# Mutations in a minibinder against a bacterial cupin

The target is a bacterial cupin type-1 domain-containing protein.

Target sequence: MAKHDKCVIDPASSPVWEAPDGSRTVSPLIGPDECGANEMVTGLWILRPGHQSEPDIHPDAAEIYYVVSGEGKLLLDDEEYTVKEGMTVYIPQGVVHQTFNTGESDLGYYFIFAPPPGGPPRQEAESWNKIQ

Starting binder sequence: MQRFEVPVGKNYLVIDLEESEDKEPDAISYVYVFVKPMSDPGAEPKFVREYELDREAFLAFKQKLEDYMAR

Modelled complex:
Amino acid sequence: MAKHDKCVIDPASSPVWEAPDGSRTVSPLIGPDECGANEMVTGLWILRPGHQSEPDIHPDAAEIYYVVSGEGKLLLDDEEYTVKEGMTVYIPQGVVHQTFNTGESDLGYYFIFAPPPGGPPRQEAESWNKIQ
Amino acid sequence: MQRFEVPVGKNYLVIDLEESEDKEPDAISYVYVFVKPMSDPGAEPKFVREYELDREAFLAFKQKLEDYMAR
Repeated sequence: MAKHDKCVIDPASSPVWEAPDGSRTVSPLIGPDECGANEMVTGLWILRPGHQSEPDIHPDAAEIYYVVSGEGKLLLDDEEYTVKEGMTVYIPQGVVHQTFNTGESDLGYYFIFAPPPGGPPRQEAESWNKIQ
Repeated sequence: MQRFEVPVGKNYLVIDLEESEDKEPDAISYVYVFVKPMSDPGAEPKFVREYELDREAFLAFKQKLEDYMAR
């Protein structure tokens, strides 16, 4: 048995959850349940064209997005930024944020929370649909 | 309990702060987060998440919200 076989993750083998309105998906990749990591949680998040995320705030965790695909608009507090493939975003603890897909293709983030935020993830709390 | 309504895009984040009466550093206070659409002001805010914070983290977050709302 390989010592670190849970440390290299193929997203094709990970679950994918879709919001009830079909607007977005999340695929948890790294965390306590996925591979025993307790230092952070990560995943892939997709927002479909013309849709927006729910506004959010994390008083107990910082967040990073790496933009894996697409383009859109990001609000950080009352400031608006254009984001596009290849950019990195840092969201400090307690900063309000919301993403809008203003493009014509999927907007994808690889997200990281550090440390893991409290409470259940949104896909669990809002009973998202498992599609993978 | 103290409530803030933070405008974000087309919504409000409705944030309730429940500060512990216990002033020890490890005392737990609560943050409750809801979302309410601006387009439906009569809607009940939808619960999102609660957070448990120790005293230092809670006071820092409370101060940030107070500073933000004062602008």

Every structure and every verdict on binding here comes from computation rather than measurement.

## L13V, F61L and K64R

The first candidate combines binder mutations L13V, F61L and K64R, and it underperforms the starting design in silico. Originally, L13 on strand 2 rests against target P55, D56, I57 and V96. On the binder's helix, F61 covers target I57, P59 and G94, and K64 also meets G94. The model cannot place the candidate reliably. Shrinking two hydrophobic side chains may loosen the fit, but no single mutation can be blamed. The starting design remains the current lead.

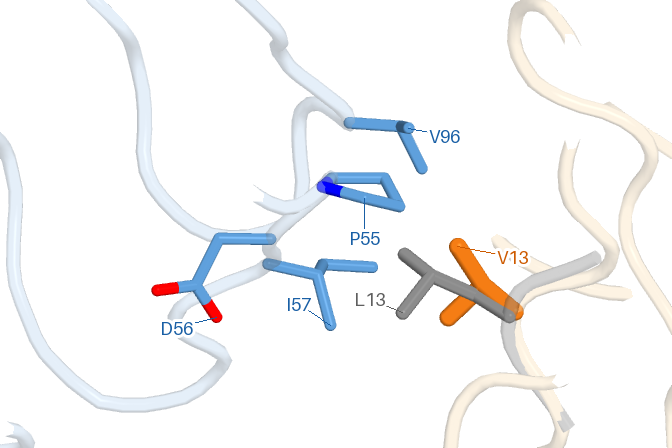
L13V is overlaid on the earlier pose beside target P55, D56, I57 and V96, with the old side chain gray, the new one orange and target residues blue. In every panel, a dashed line is a polar contact in that particular model; the text goes by what most predictions agree on, which may be fewer bonds.

## G9V

With G9V, predicted binding is much stronger. Glycine in this binder loop only grazes target L75, Q98 and F100, whereas valine settles against the F100 ring. Burying that nonpolar surface probably contributes to the gain. Elsewhere, binder V31 now meets target P59, and binder K46 comes near the similarly charged target R122. This candidate becomes the current lead.

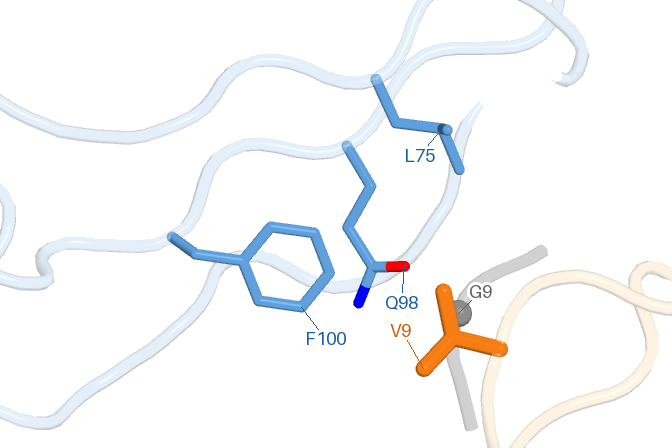
G9V is shown with target L75, Q98 and F100.

## K64R

K64R alone is expected to enhance affinity. Lysine on the helix donates a hydrogen bond to the backbone of target Q93. Arginine instead bonds to the target's G94 backbone, lies against G94 and V95, and forms a salt bridge with D77. Its broad guanidinium group can engage several partners at once, which may explain the benefit. Binder L53 also gains contact with target P59. K64R joins G9V in the current lead.

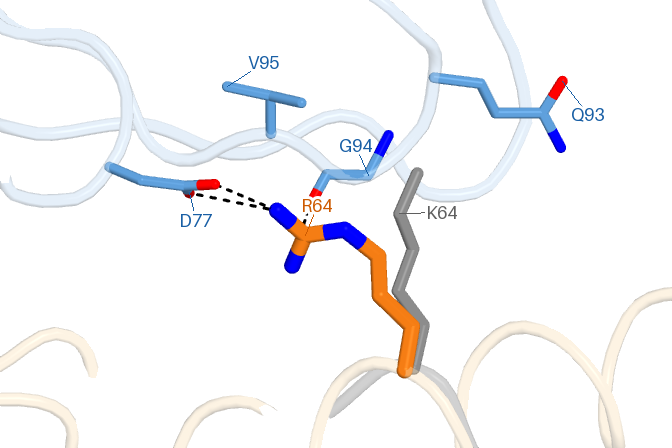
K64R is shown with target D77, Q93, G94 and V95.

## V48F, R49K and R64L

The combination of V48F, R49K and R64L is far inferior by the score. On strand 4 of the current lead, V48 skims target D56 and R122, while R49 hydrogen-bonds to the target backbone at G118 and P120. No dependable complex emerges for the candidate. Leucine cannot reproduce the polar contacts of R64, but that cost cannot be separated from the other mutations.

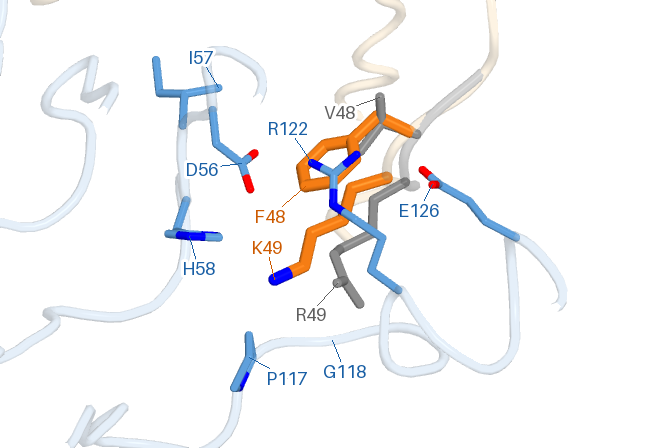
R49K and V48F are overlaid on the earlier pose near target D56, G118, R122 and E126.

## V48L

V48L makes the design less likely to bind, by the model. Valine has only glancing contact with target D56 and R122. Leucine also brushes E54, P55 and E126 without packing firmly on any of them. This mostly charged patch seems to offer little to a larger hydrophobic group, though the contacts give no clear cause for the decline. V48 stays.

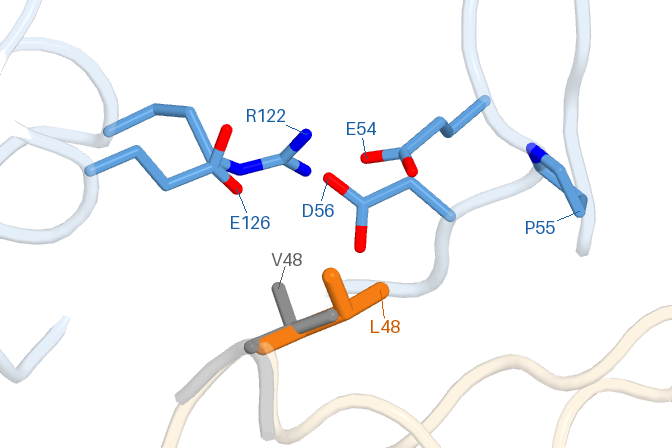
V48L is shown with target E54, P55, D56, R122 and E126.

## Y51W

Predicted binding is much weaker with Y51W. Tyrosine on strand 4 lies against target P59 and D60 and hydrogen-bonds to H58 and the I57 backbone. Tryptophan keeps the packing, reaches target G118 and bonds to D60, but gives up both original hydrogen bonds. Binder V31 and L53 also leave target P59, suggesting that the larger ring disturbs its neighbors' fit.

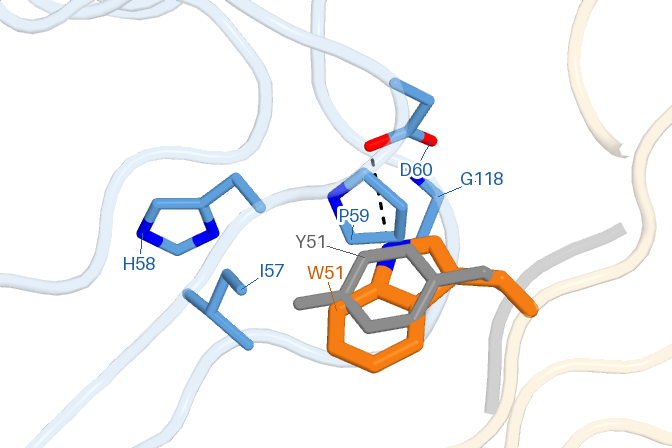
Y51W is shown with target I57, H58, P59, D60 and G118.

## Y51S

The Y51S candidate underperforms the current lead by a wide margin in silico. Serine retains a hydroxyl but lacks the ring that carries it toward target I57 and H58. Lost reach and packing are plausible causes in this sequence background, although the candidate's placement is too uncertain to confirm them.

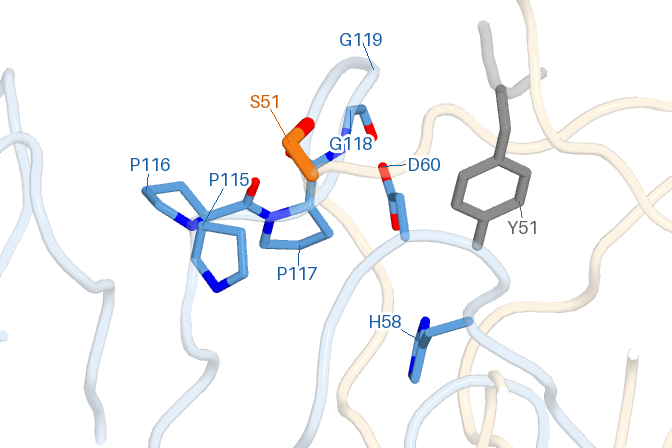
Y51S is overlaid on the earlier pose near target H58, D60, P117 and G118.

## L13R

L13R is expected to reduce affinity sharply. Leucine sits among target P55, D56, I57 and V96, a largely nonpolar patch, and the model finds no convincing arrangement with arginine. Burying a charge means stripping away its water, a cost that nearby D56 apparently cannot repay.

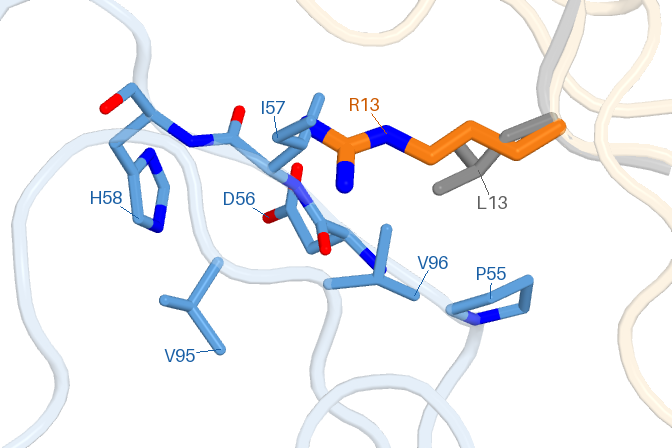
L13R is overlaid on the earlier pose near target P55, D56, I57 and V96.

## L53R

By the score, L53R is far inferior to the current lead. Leucine on strand 4 touches target P59 and D60, while arginine keeps only D60 and forms no salt bridge with it. Binder V31 loses P59 too. A new salt bridge from binder R49 to target D56 seems insufficient to offset uncovering the proline.

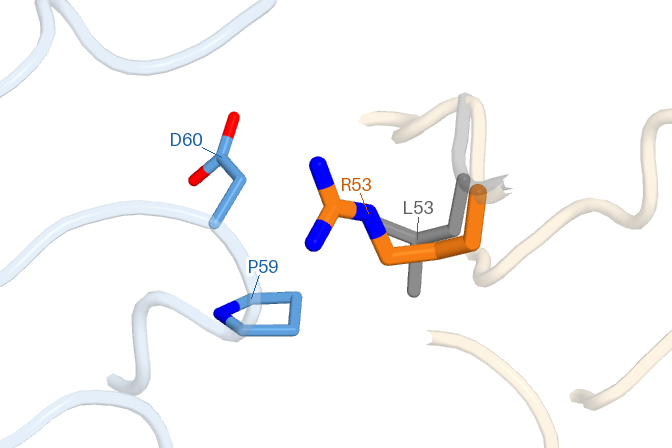
L53R is shown with target P59 and D60.

## L53I

L53I leaves the design much less likely to bind, by the model. Isoleucine also retains target D60 and loses P59. Although binder Y51 gains target G118, binder V9 and N11 come away from target F100 and P55, respectively. Isoleucine branches closer to the backbone than leucine, and that difference in shape may shift the whole interface.

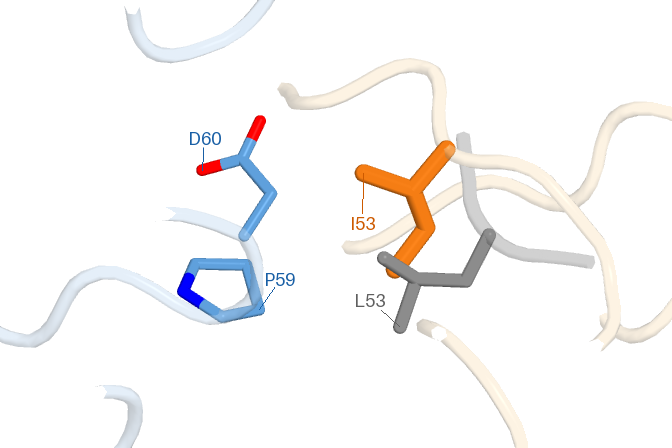
L53I is shown with target P59 and D60.

## I15V

With I15V, predicted binding is essentially unchanged. Isoleucine on strand 2 reaches target I57, whereas the shorter valine makes no lasting contact. The loss may be tolerated because binder L13, V33 and F61 also cover I57. The current lead keeps I15.

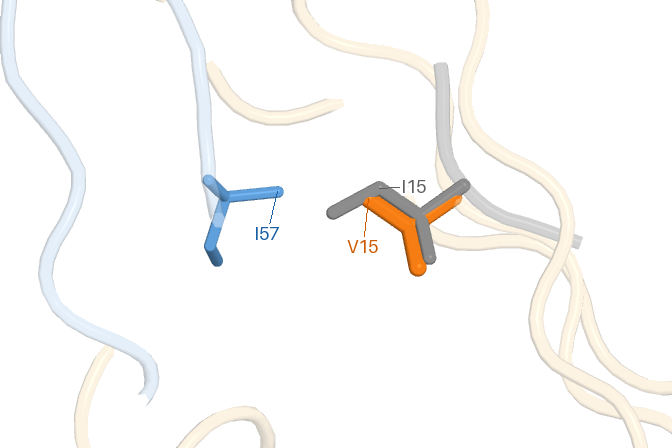
I15V is shown with target I57.

## V33I, Y51R and F61S

Together, V33I, Y51R and F61S are expected to reduce affinity greatly. All three original residues meet target I57: V33 from strand 3, Y51 through a hydrogen bond, and F61 from the helix. The candidate has no trustworthy modelled position. Removing two aromatic rings could dismantle the packing around target I57 and P59, but the individual effects are unresolved.

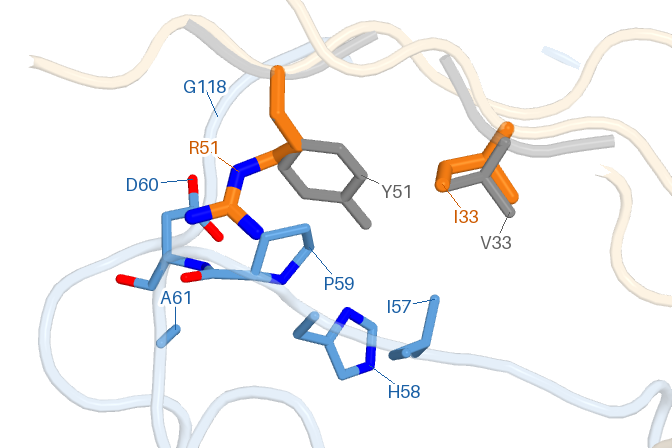
Y51R and V33I are overlaid on the earlier pose near target I57, H58, P59 and D60.

## L13Y

In silico, L13Y heavily underperforms the current lead. Leucine's fit against target P55, D56, I57 and V96 gives way to an uncertain complex. Tyrosine may be too bulky here, and its hydroxyl too polar. Together with L13R, this suggests a preference for a medium-sized nonpolar side chain.

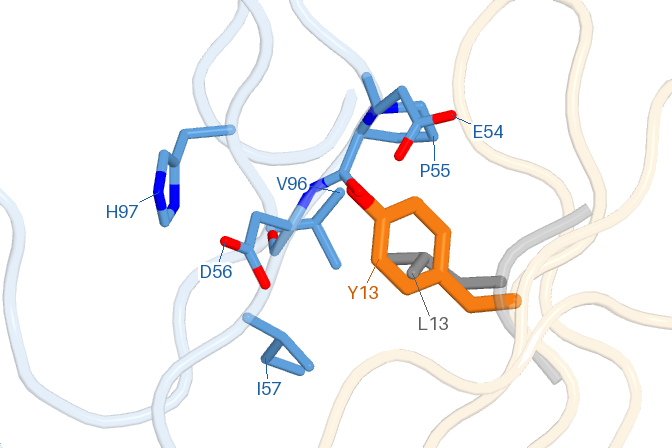
L13Y is overlaid on the earlier pose near target P55, D56, I57 and V96.

## Y68V

Y68V makes predicted binding much weaker. Tyrosine extends from the helix to lie against target D77, while valine has no persistent partner. The ring probably supplies reach that valine lacks. Valine is also less favorable in helices, which could add to the penalty.

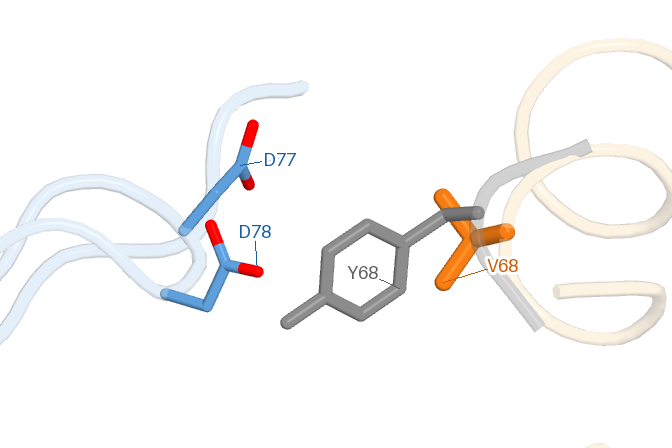
Y68V is shown with target D77 and D78.

## V8Q, Y51L and R64L

A candidate carrying V8Q, Y51L and R64L is far less likely to bind, by the model. V8 on strand 1 normally nestles against target P55 and V96. Glutamine brings a polar group to that patch, while the leucines cannot make the side-chain hydrogen bonds of Y51 and R64. Any of these could matter, and there is no reliable structure to consult.

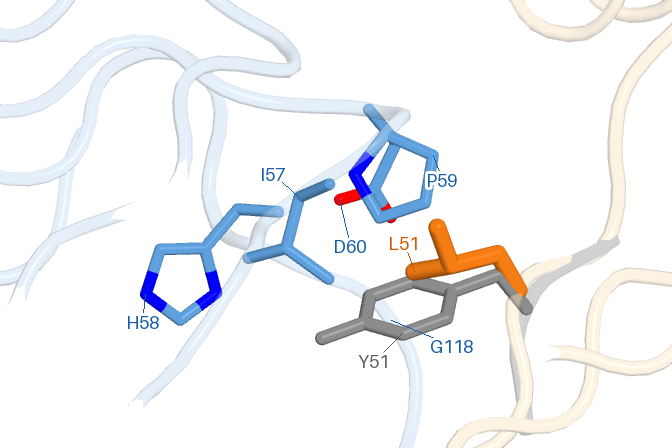
Y51L is overlaid on the earlier pose near target I57, H58, P59 and D60.

## I15T, K46A and Y51L

Combining I15T, K46A and Y51L gives a candidate that is far inferior by the score. Threonine adds polarity beside target I57, alanine removes the strand 4 charge that pairs with target E54 and E126, and leucine lacks tyrosine's hydroxyl. The model settles on no clear binding mode, so these remain possible explanations. The current lead still carries only G9V and K64R.

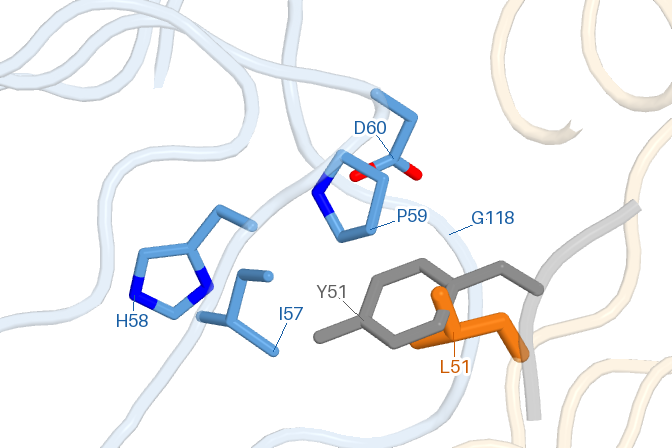
Y51L is shown with target I57, H58, P59, D60 and G118.

## V9L, Y51S and D67E

With V9L, Y51S and D67E, the candidate outperforms the current lead in silico. Leucine keeps valine's contact with target F100 and extends to L75. Serine stays against target P59 and D60 but loses tyrosine's hydrogen bonds. Binder R49 now bonds to the target's I57 backbone, perhaps substituting for tyrosine, and forms a salt bridge with D56. Helix position 67 has no stable target contact before or after.

All three mutations are carried forward. Y51S was strongly unfavorable alone, so its effect appears to depend on the accompanying mutations.

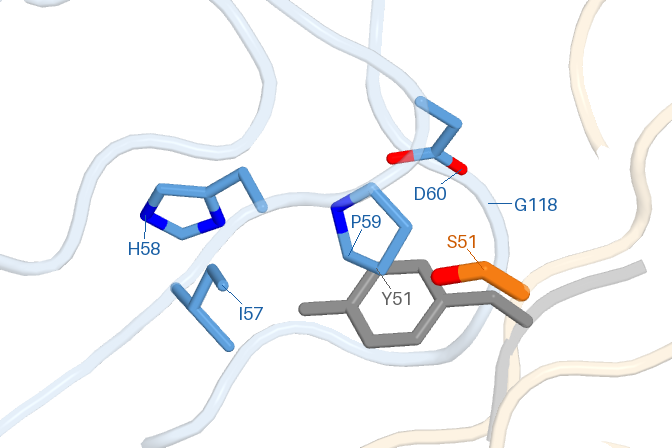
Y51S is shown with target I57, H58, P59, D60 and G118.

## L9V

The reversal L9V is expected to reduce affinity substantially. Leucine spans target L75 and F100, and with valine the model can no longer position the binder with confidence. This isolates L9 as important alongside S51 and E67, plausibly because its longer reach anchors the loop. It does not show that serine is preferable to tyrosine at position 51, since no candidate pairs L9 with Y51. L9 is retained.

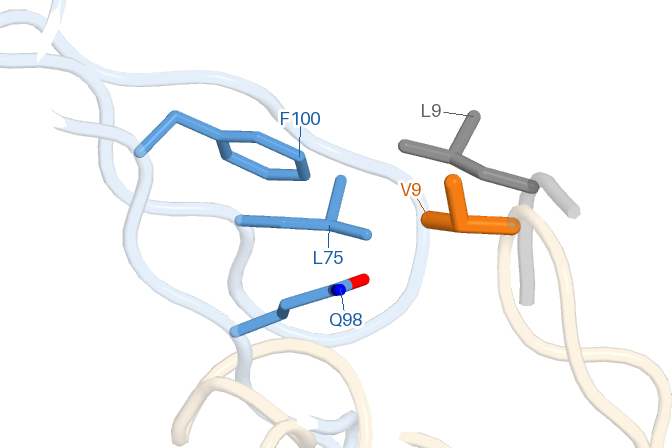
L9V is overlaid on the earlier pose near target L75, Q98 and F100.

## The resulting design

The best design overall is the V9L, Y51S and D67E candidate. It differs from the start by G9L, Y51S, K64R and D67E, and its predicted binding is much stronger, with a confidently modelled interface.

Final binder sequence: MQRFEVPVLKNYLVIDLEESEDKEPDAISYVYVFVKPMSDPGAEPKFVRESELDREAFLAFKQRLEEYMAR

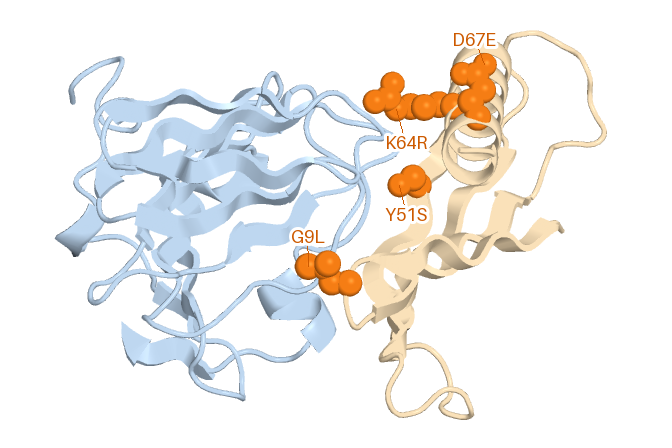
The final complex is shown with the target pale blue, the binder pale orange and side chains that differ from the start as orange spheres.

## What this target wants from a binder

The predictions favor well-fitted nonpolar coverage of the target loop from P55 to D60. Binder V8 and L13 cover P55 and nearby V96, while L13, I15, V33 and F61 surround I57, and V31, L53 and F61 meet P59. Leucine is the preferred residue among those tried at binder positions 13 and 53, whereas position 15 tolerates valine. Target L75 and F100 offer a second hydrophobic patch, best reached by leucine at binder position 9.

Around this core, the favored design places long or charged side chains. Binder K46 pairs with target E54 and E126, R49 with D56, and R71 with D78, while binder Y68 lies against target D77. Arginine is preferred to lysine at binder position 64, where it bonds to the target's G94 backbone, although its D77 salt bridge is absent from the final model. Binder position 51 does best with tyrosine when position 9 is valine, and accepts serine in the design with L9 and E67.

The predictions argue against charge or aromatic bulk at binder position 13, arginine or isoleucine at 53, tryptophan at 51, a larger hydrophobic residue at 48, and shorter side chains at 9 or 68.